# Mutating a minibinder against a mussel B box protein

Our target was the B box-type domain-containing protein from Mytilus edulis.

Target sequence: MATNTLVCSICDLRHITSSSKHWCPECEEALCSDCIEHHSLSRATRSHKTIPISQYQSLPTFVTDIQQFCIYHNEKYQQYCMKHESPICYKCIKEHGKCSEVIPLEDVISEVKSSELFRDLEQRLKDGLGNIKRIQKDREDNFKTFQTQKKKITNEIDYIRMQIIQYLDKLKKIS

Starting binder sequence: DDDDDDDVIAKILFYALKIYILKWLRAIEDGDDEDIREYRRILIEIVLNYIKYSGDIDEELFDLLIKIFADSN

Co-folded model of the target and the binder:
């Protein structure tokens, strides 16, 4: 369940509580130190690379709660079926054989066109990244100077947030 | 009907979001600078288009954008 203390998924199935140390994106499982060692040795999983559990837990809950595995086949979703309005795995293709249009989840960006507003936002985000990189180069400066520059970049991001809110408010008026 | 199409596109972007966030975090752990830059670009596009098609703006989305920018330092 979604708690801050993720336990090892494998040990939990064995009714043993063990603190997880890593997350395996390929398996969608939290792993303790012993299970990580087994993971690295097994032929089926040794090519999997894990990330520290602290990195996974730093993600917002709405991201970590996104379901990635089909409940019927226990396979990862790879496509989205427009007819059934549902993600599907490769085994679901037989069950959705009459689906006239599927979009691979990894290709979704090619289905959308950037508007003029999104190009302006992309430029502002690129400029903010440049400011972040400048701050990173200046980390050798004293801590007080770094905190001031970080606050300026945070304020610019907040400005971009407000511009998005204003744009959406204009769309609500038009509709 | 147009609203229904927008909702479907937003749902697709939502599922793609986790896929690319995990690819991005893995690239960071591997130290693969080329993949880090590519997945960050894709993540920015996913989040911006999700906002466009869902019409949803919340603090969690902006916090995610800030994290993506900060961790690319």
């Amino acid at each position: 369940m979604a708690t801050n203390t993720l336990v090892c998924s494998i040990c939990d199935l064995r009714h043993i509580t063990s603190s997880s140390k890593h997350w395996c994106p390929e398996c969608e499982e939290a792993l303790c130190s012993d299970c990580i060692e087994h993971h690295s040795l097994s032929r089926a999983t040794r090519s999997h690379k894990t990330i520290p559990i602290s990195q996974y837990q730093s993600l917002p809950t709405f991201v970590t709660d996104i379901q990635q595995f089909c409940i019927y086949h226990n396979e990862k979703y790879q496509q989205y079926c427009m007819k059934h309005e549902s993600p599907i795995c490769y085994k679901c293709i037989k069950e959705h054989g009459k689906c006239s249009e599927v979009i691979p989840l990894e290709d979704v960006i090619s289905e959308v066109k950037s508007s003029e507003l999104f190009r302006d936002l992309e430029q502002r985000l690129k400029d903010g990244l440049g400011n972040i990189k400048r701050i990173q180069k200046d980390r050798e400066d004293n801590f007080k100077t770094f905190q001031t520059q970080k606050k300026k970049i945070t304020n610019e991001i907040d400005y971009i947030r407000m511009q998005i809110i204003q744009y959406l408010d204009k769309l609500k008026k038009i509709s | 009907d147009d609203d229904d199409d927008d909702d479907v596109i937003a749902k697709i972007l939502f599922y793609a979001l986790k896929i690319y966030i995990l690819k991005w975090l893995r690239a960071i752990e591997d130290g693969d600078d080329e993949d880090i830059r590519e997945y960050r670009r894709i993540l920015i596009e996913i989040v911006l288009n999700y906002i466009k098609y869902s019409g949803d703006i919340d603090e969690e989305l902006f916090d995610l954008l800030i994290k993506i920018f900060a961790d690319s330092n």

Nothing here was measured: every structure and every effect on binding was a model's prediction.

## Trial 1: N49->L

We began with N49->L in the binder's second helix, where asparagine rested against target V112. In this variant, the predicted hold on the target was weaker. The leucine only grazed target I109, so the extra hydrophobic surface apparently found little to bury. The starting design remained our template, the best design so far.

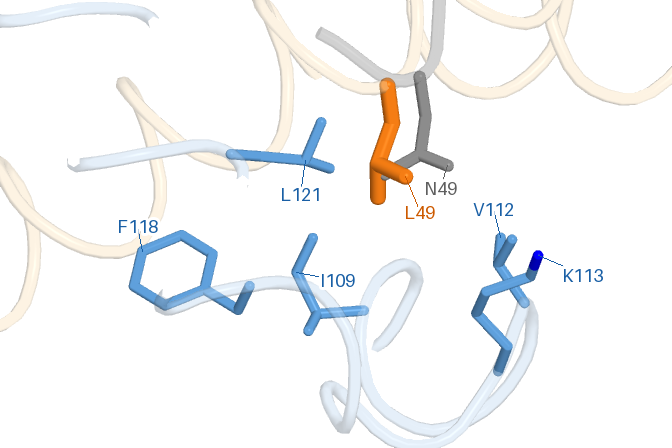
N49->L near target I109, V112 and F118, with the old side chain gray, the new one orange and target residues blue. Only one of the repeated predictions is pictured each time, with dashes for its possible hydrogen bonds; some don't hold up in repeat predictions, and the text doesn't count them.

## Trial 2: L48->K and A70->G

Next came L48->K and A70->G. Binder L48 lay against target F118, while A70, in the third helix, had no lasting partner. Adding the pair was expected to make binding far weaker. Neither new residue kept in touch with the target, and the binder shifted. Lysine may have suited the hydrophobic surface poorly, or glycine may have loosened the helix.

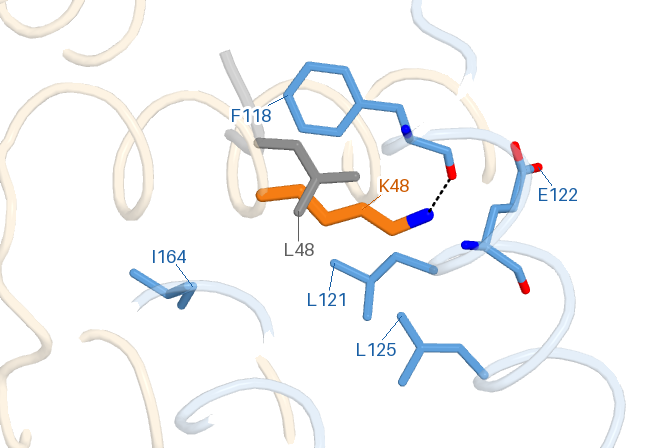
L48->K near target F118, L121 and L125.

## Trial 3: I12->M and L13->W

In the first helix, I12->M and L13->W replaced residues that both touched target V108, with I12 also meeting target Y80. With these in place, the binder roughly matched the template in predicted binding. Methionine additionally reached target I103 and tryptophan target I109, but contacts lost elsewhere may have offset the gains.

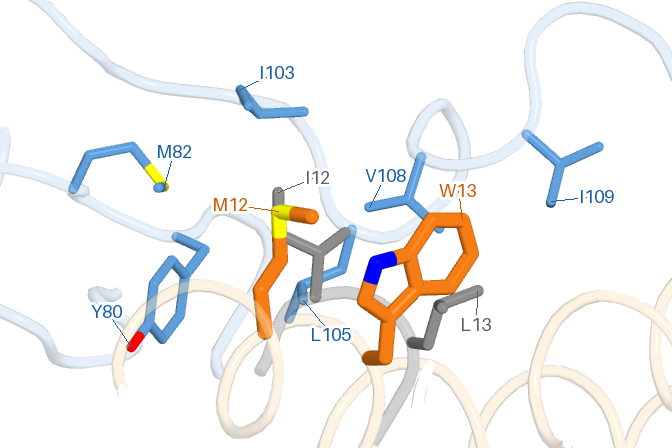
I12->M and L13->W near target Y80, I103, V108 and I109.

## Trial 4: I57->V and D58->N

I57->V and D58->N took us into a binder loop, where I57 brushed target L168 and D58 had no regular partner. This variant's computed affinity probably stayed level with the template's. Neither replacement engaged the target, which suggested that these side chains contributed little here.

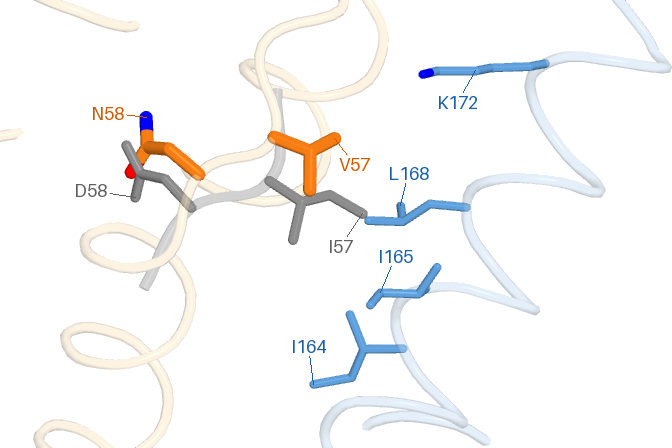
I57->V and D58->N near target L168 and K172.

## Trial 5: R40->D and F69->Y

R40->D reversed a second-helix charge that had no stable target partner, and F69->Y altered a third-helix ring lying on target L125 and L129. The modelled hold on the target weakened. Tyrosine kept both neighbours and added target K126. Its hydroxyl may have been costly to bury, though the charge reversal could equally have been responsible.

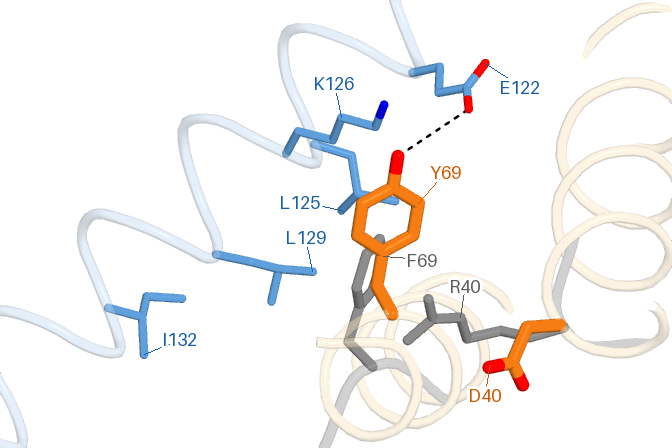
F69->Y and R40->D, shown with target L125, K126 and L129.

## Trial 6: D30->E

D30->E lengthened a first-helix acid that formed a salt bridge with target K49. Adding it was predicted to make little difference to binding. Glutamate still touched that lysine, without the bridge, and the backbone of binder A70 gained a hydrogen bond to target K133, perhaps an even trade.

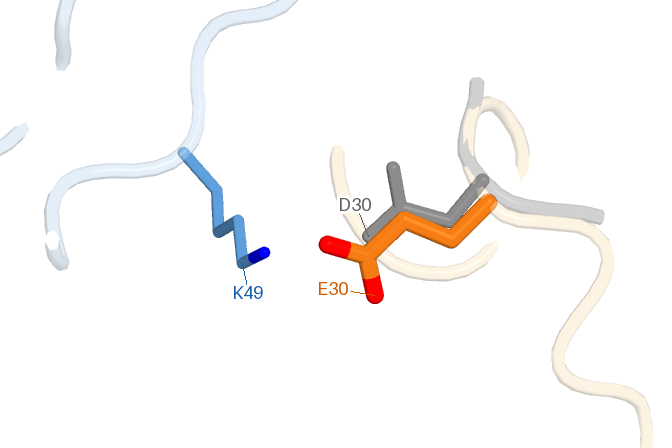
D30->E beside target K49.

## Trial 7: K18->L and K52->I

Then came K18->L and K52->I. Binder K18, in the first helix, formed a salt bridge with target E28 and hydrogen bonds to the target backbone at T64 and I66; binder K52 touched target F118. Predicted affinity probably remained about level with the template's. But the binder now sat differently, with L18 against target V108, I109 and V112, and I52 out of contact. The tie therefore said little about what K18 was worth in the original arrangement.

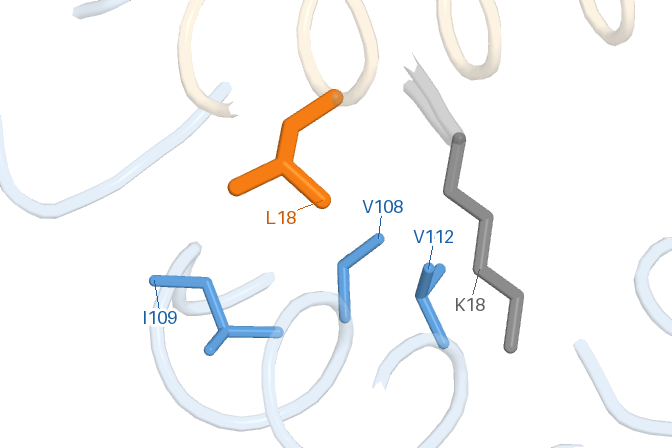
K18->L near target V108, I109 and V112, with the old binder overlaid on the new pose.

## Trial 8: I12->L

I12->L moved a branch in the side chain touching target Y80 and V108. With it in place, modelled binding was on a par with the template's. Leucine kept those partners and reached target I103, as methionine had. The site seemed to accept several hydrophobic shapes.

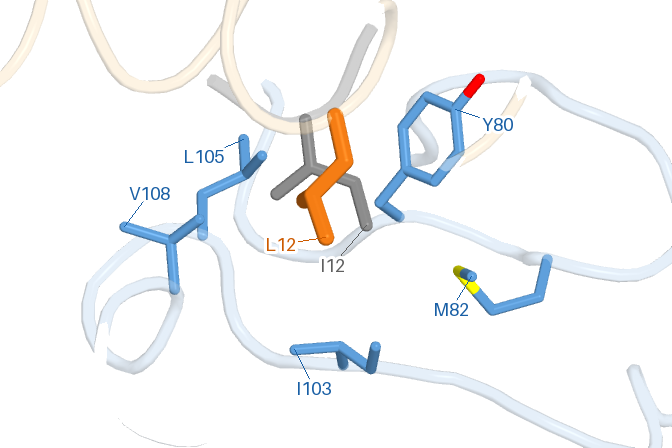
I12->L among target Y80, I103 and V108.

## Trial 9: E60->Q and S72->F

E60->Q neutralized a third-helix residue lying against target F62, and S72->F changed an unengaged residue in the binder's tail. In this variant, the predicted hold was essentially unchanged. Glutamine kept the contact, which apparently needed no charge, and the new phenylalanine found no lasting partner.

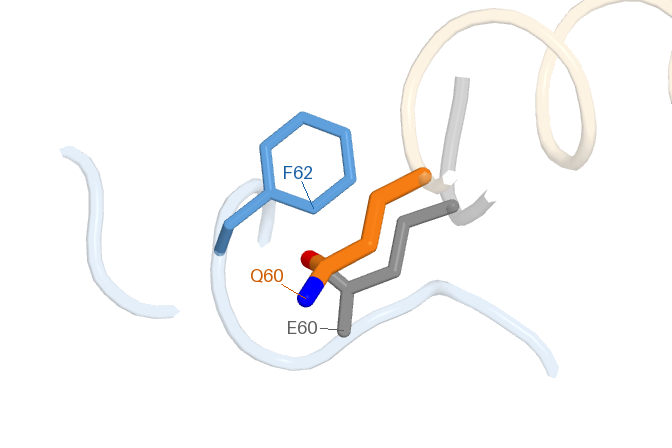
E60->Q beside target F62.

## Trial 10: A70->N

A70->N revisited a third-helix position with no consistent target contact. Adding it was expected to leave binding much as it was. Asparagine only skimmed target L129 and K133, presumably too lightly to matter.

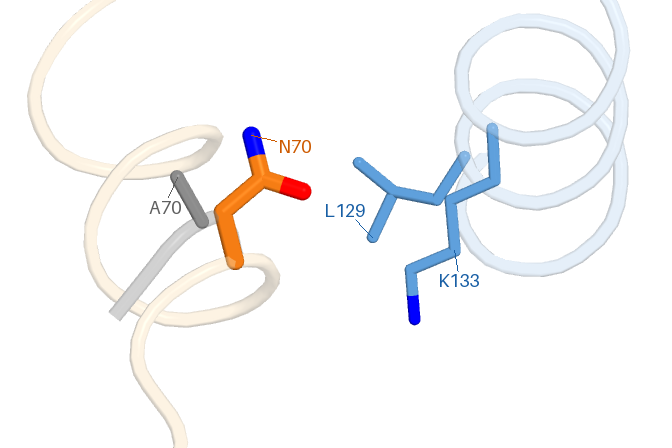
A70->N near target L129 and K133.

## Trial 11: K18->R and L48->K

K18->R replaced the lysine bridging to target E28, and L48->K the leucine on target F118. With both in place, the binder underperformed the template in the prediction. It shifted, with arginine keeping the salt bridge and hydrogen-bonding to target Y56, and K48 meeting target L121. Both variants carrying L48->K had now lost ground, hinting that charge was unwelcome there, although that mutation was never tested alone.

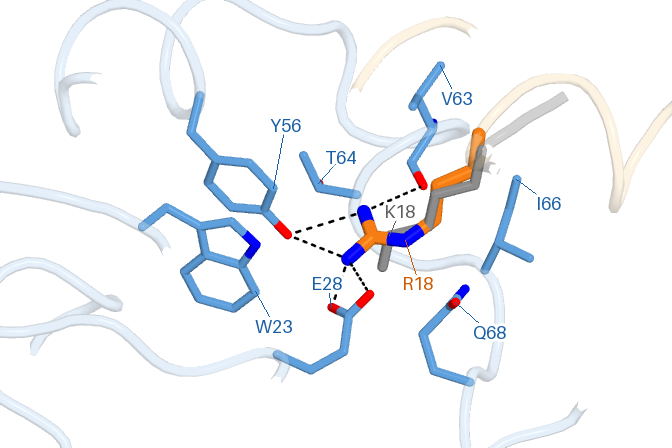
K18->R among target E28, Y56, V63 and I66.

## Trial 12: R26->V and E60->Q

Here R26->V accompanied E60->Q. Binder R26, in the first helix, formed a salt bridge with target E26 and touched target K49; binder E60 met target F62. The variant's computed affinity probably rose above the template's, and both mutations were carried forward. Valine gave up the bridge but nestled against target K49 and I51, while glutamine kept its predecessor's contact. A compact hydrophobic group may have fitted better than a positive charge beside a lysine. The tie in trial 9 pointed toward valine as the cause, without isolating it.

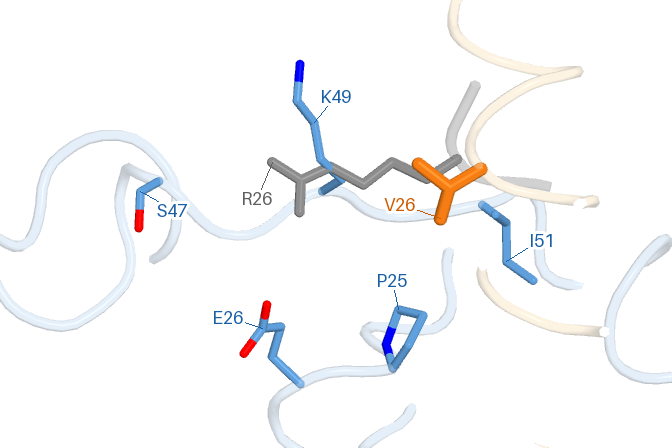
R26->V near target E26, K49 and I51.

## Trial 13: E29->N

On the new template, E29->N changed a residue one helical turn further along, which leaned on target P52. In this variant, the predicted hold was stronger, and it became the template. Asparagine formed a hydrogen bond with target Q55, a partner its shorter, neutral amide plausibly suited. Elsewhere, binder K11 gained a salt bridge with target E85 and binder K18 reached target Y56, so the whole helix may have settled better.

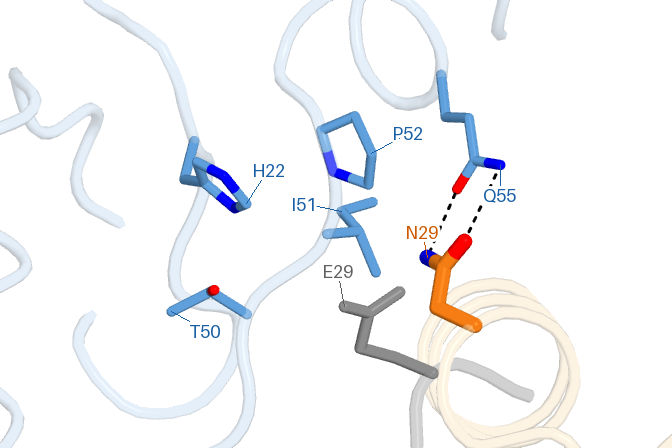
E29->N near target P52 and Q55.

## Trial 14: D7->R and V8->I

D7->R and V8->I sat early in the first helix, where D7 had no regular partner and V8 touched target Y80 and M82. Adding them was predicted to make binding about the same. Isoleucine kept those neighbours, and arginine formed a salt bridge with target E85. Exposed bridges compete with water, which may explain the lack of benefit.

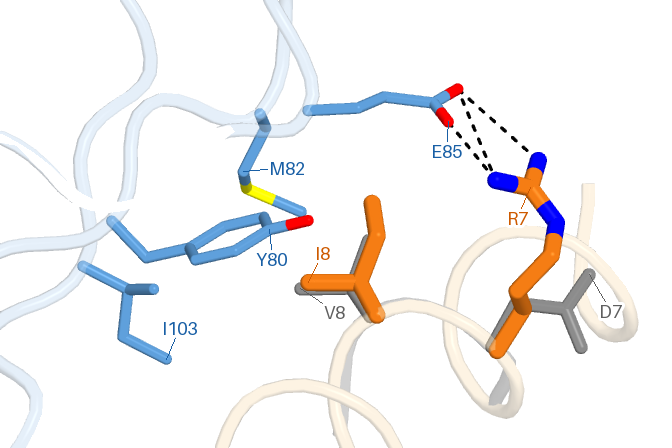
V8->I and D7->R near target Y80, M82 and E85.

## Trial 15: N49->L

N49->L returned, now on a template whose asparagine both touched target V112 and hydrogen-bonded to target S115. With leucine in place, predicted binding fell far short of the template's. The hydrogen bond vanished, the binder shifted, and first-helix contacts with target Y80, L105 and V112 were rearranged or lost. Leucine had also hurt in trial 1, where that bond was absent, so the site probably favored asparagine's size or polarity more generally.

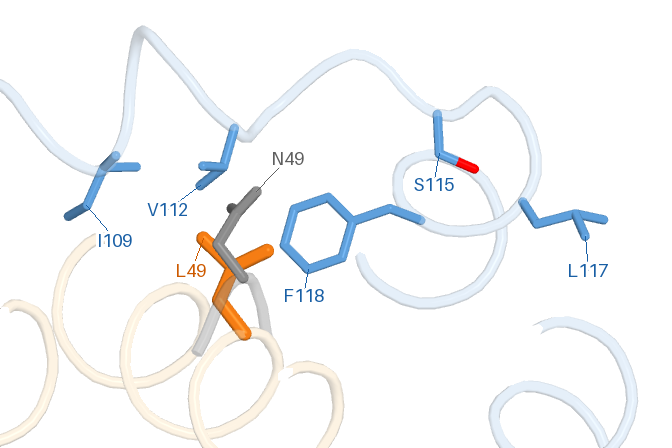
N49->L near target V112, S115 and F118.

## Trial 16: V8->I

V8->I was then tried alone, at the valine touching target Y80 and M82. Its modelled affinity probably stayed level with the template's. Isoleucine met the same residues, and its extra carbon seemed to add nothing useful.

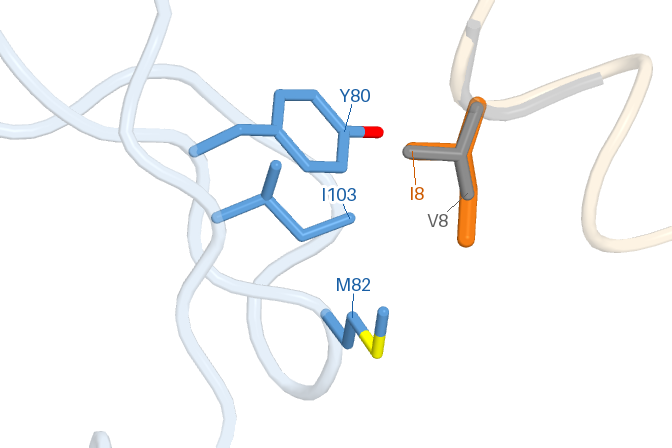
V8->I beside target Y80 and M82.

## Trial 17: F14->R

F14->R replaced a first-helix ring resting on target F62 and I66. In this variant, the predicted hold was weaker. Arginine kept both neighbours and hydrogen-bonded to the target's F62 backbone, but binder K18 lost its packing against target Y56 and T64. The new bond probably could not repay putting a charge on a hydrophobic patch.

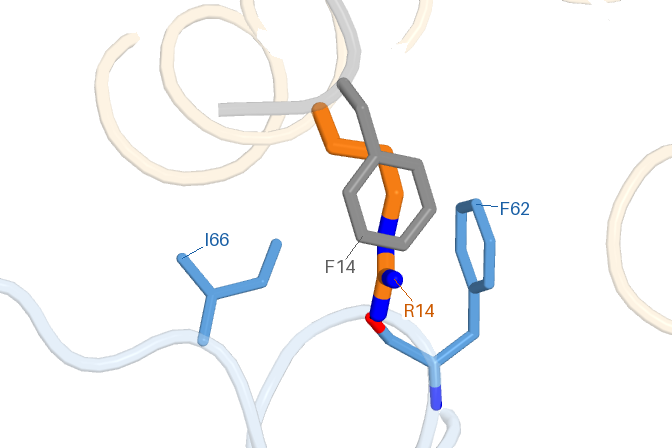
F14->R beside target F62 and I66.

## What this target wanted

The best design came from trial 13 and carried R26->V, E29->N and E60->Q. It was predicted to bind far better than the start, with a confidently modelled interface.

Final binder sequence: DDDDDDDVIAKILFYALKIYILKWLVAINDGDDEDIREYRRILIEIVLNYIKYSGDIDEQLFDLLIKIFADSN

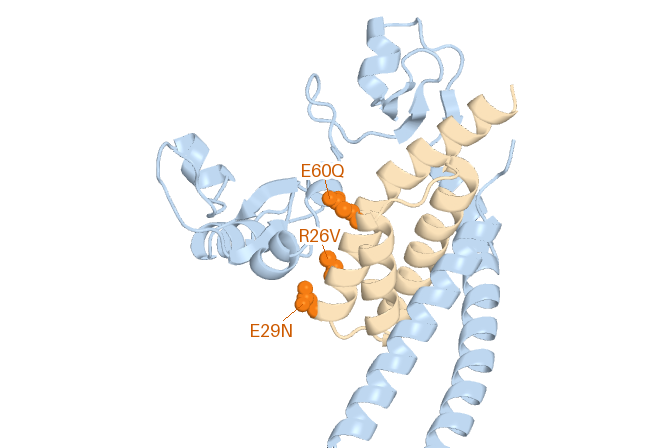
The final complex, with the target pale blue, the binder pale orange and the mutated side chains as orange spheres.

So what did the predictions favor? Along the binder's first helix, they favored hydrophobic side chains: aliphatic ones at 8 and 12 against target Y80, with some freedom of shape, phenylalanine at 14, and probably valine at 26 beside target I51. Polar residues had specific partners, with binder K18 meeting target E28 and binder N29 meeting target Q55.

On the other helices, the best model kept asparagine at 49 beside target S115, and hydrophobic L48 and F69 against the target patch around F118 and L121. Binder E45, which hydrogen-bonded to the target backbone there, was never varied.

The predictions argued against leucine at binder position 49, arginine at 14 and, less certainly, lysine at 48. An added contact was often not enough; the predictions favored side chains whose size and polarity matched the surface opposite them.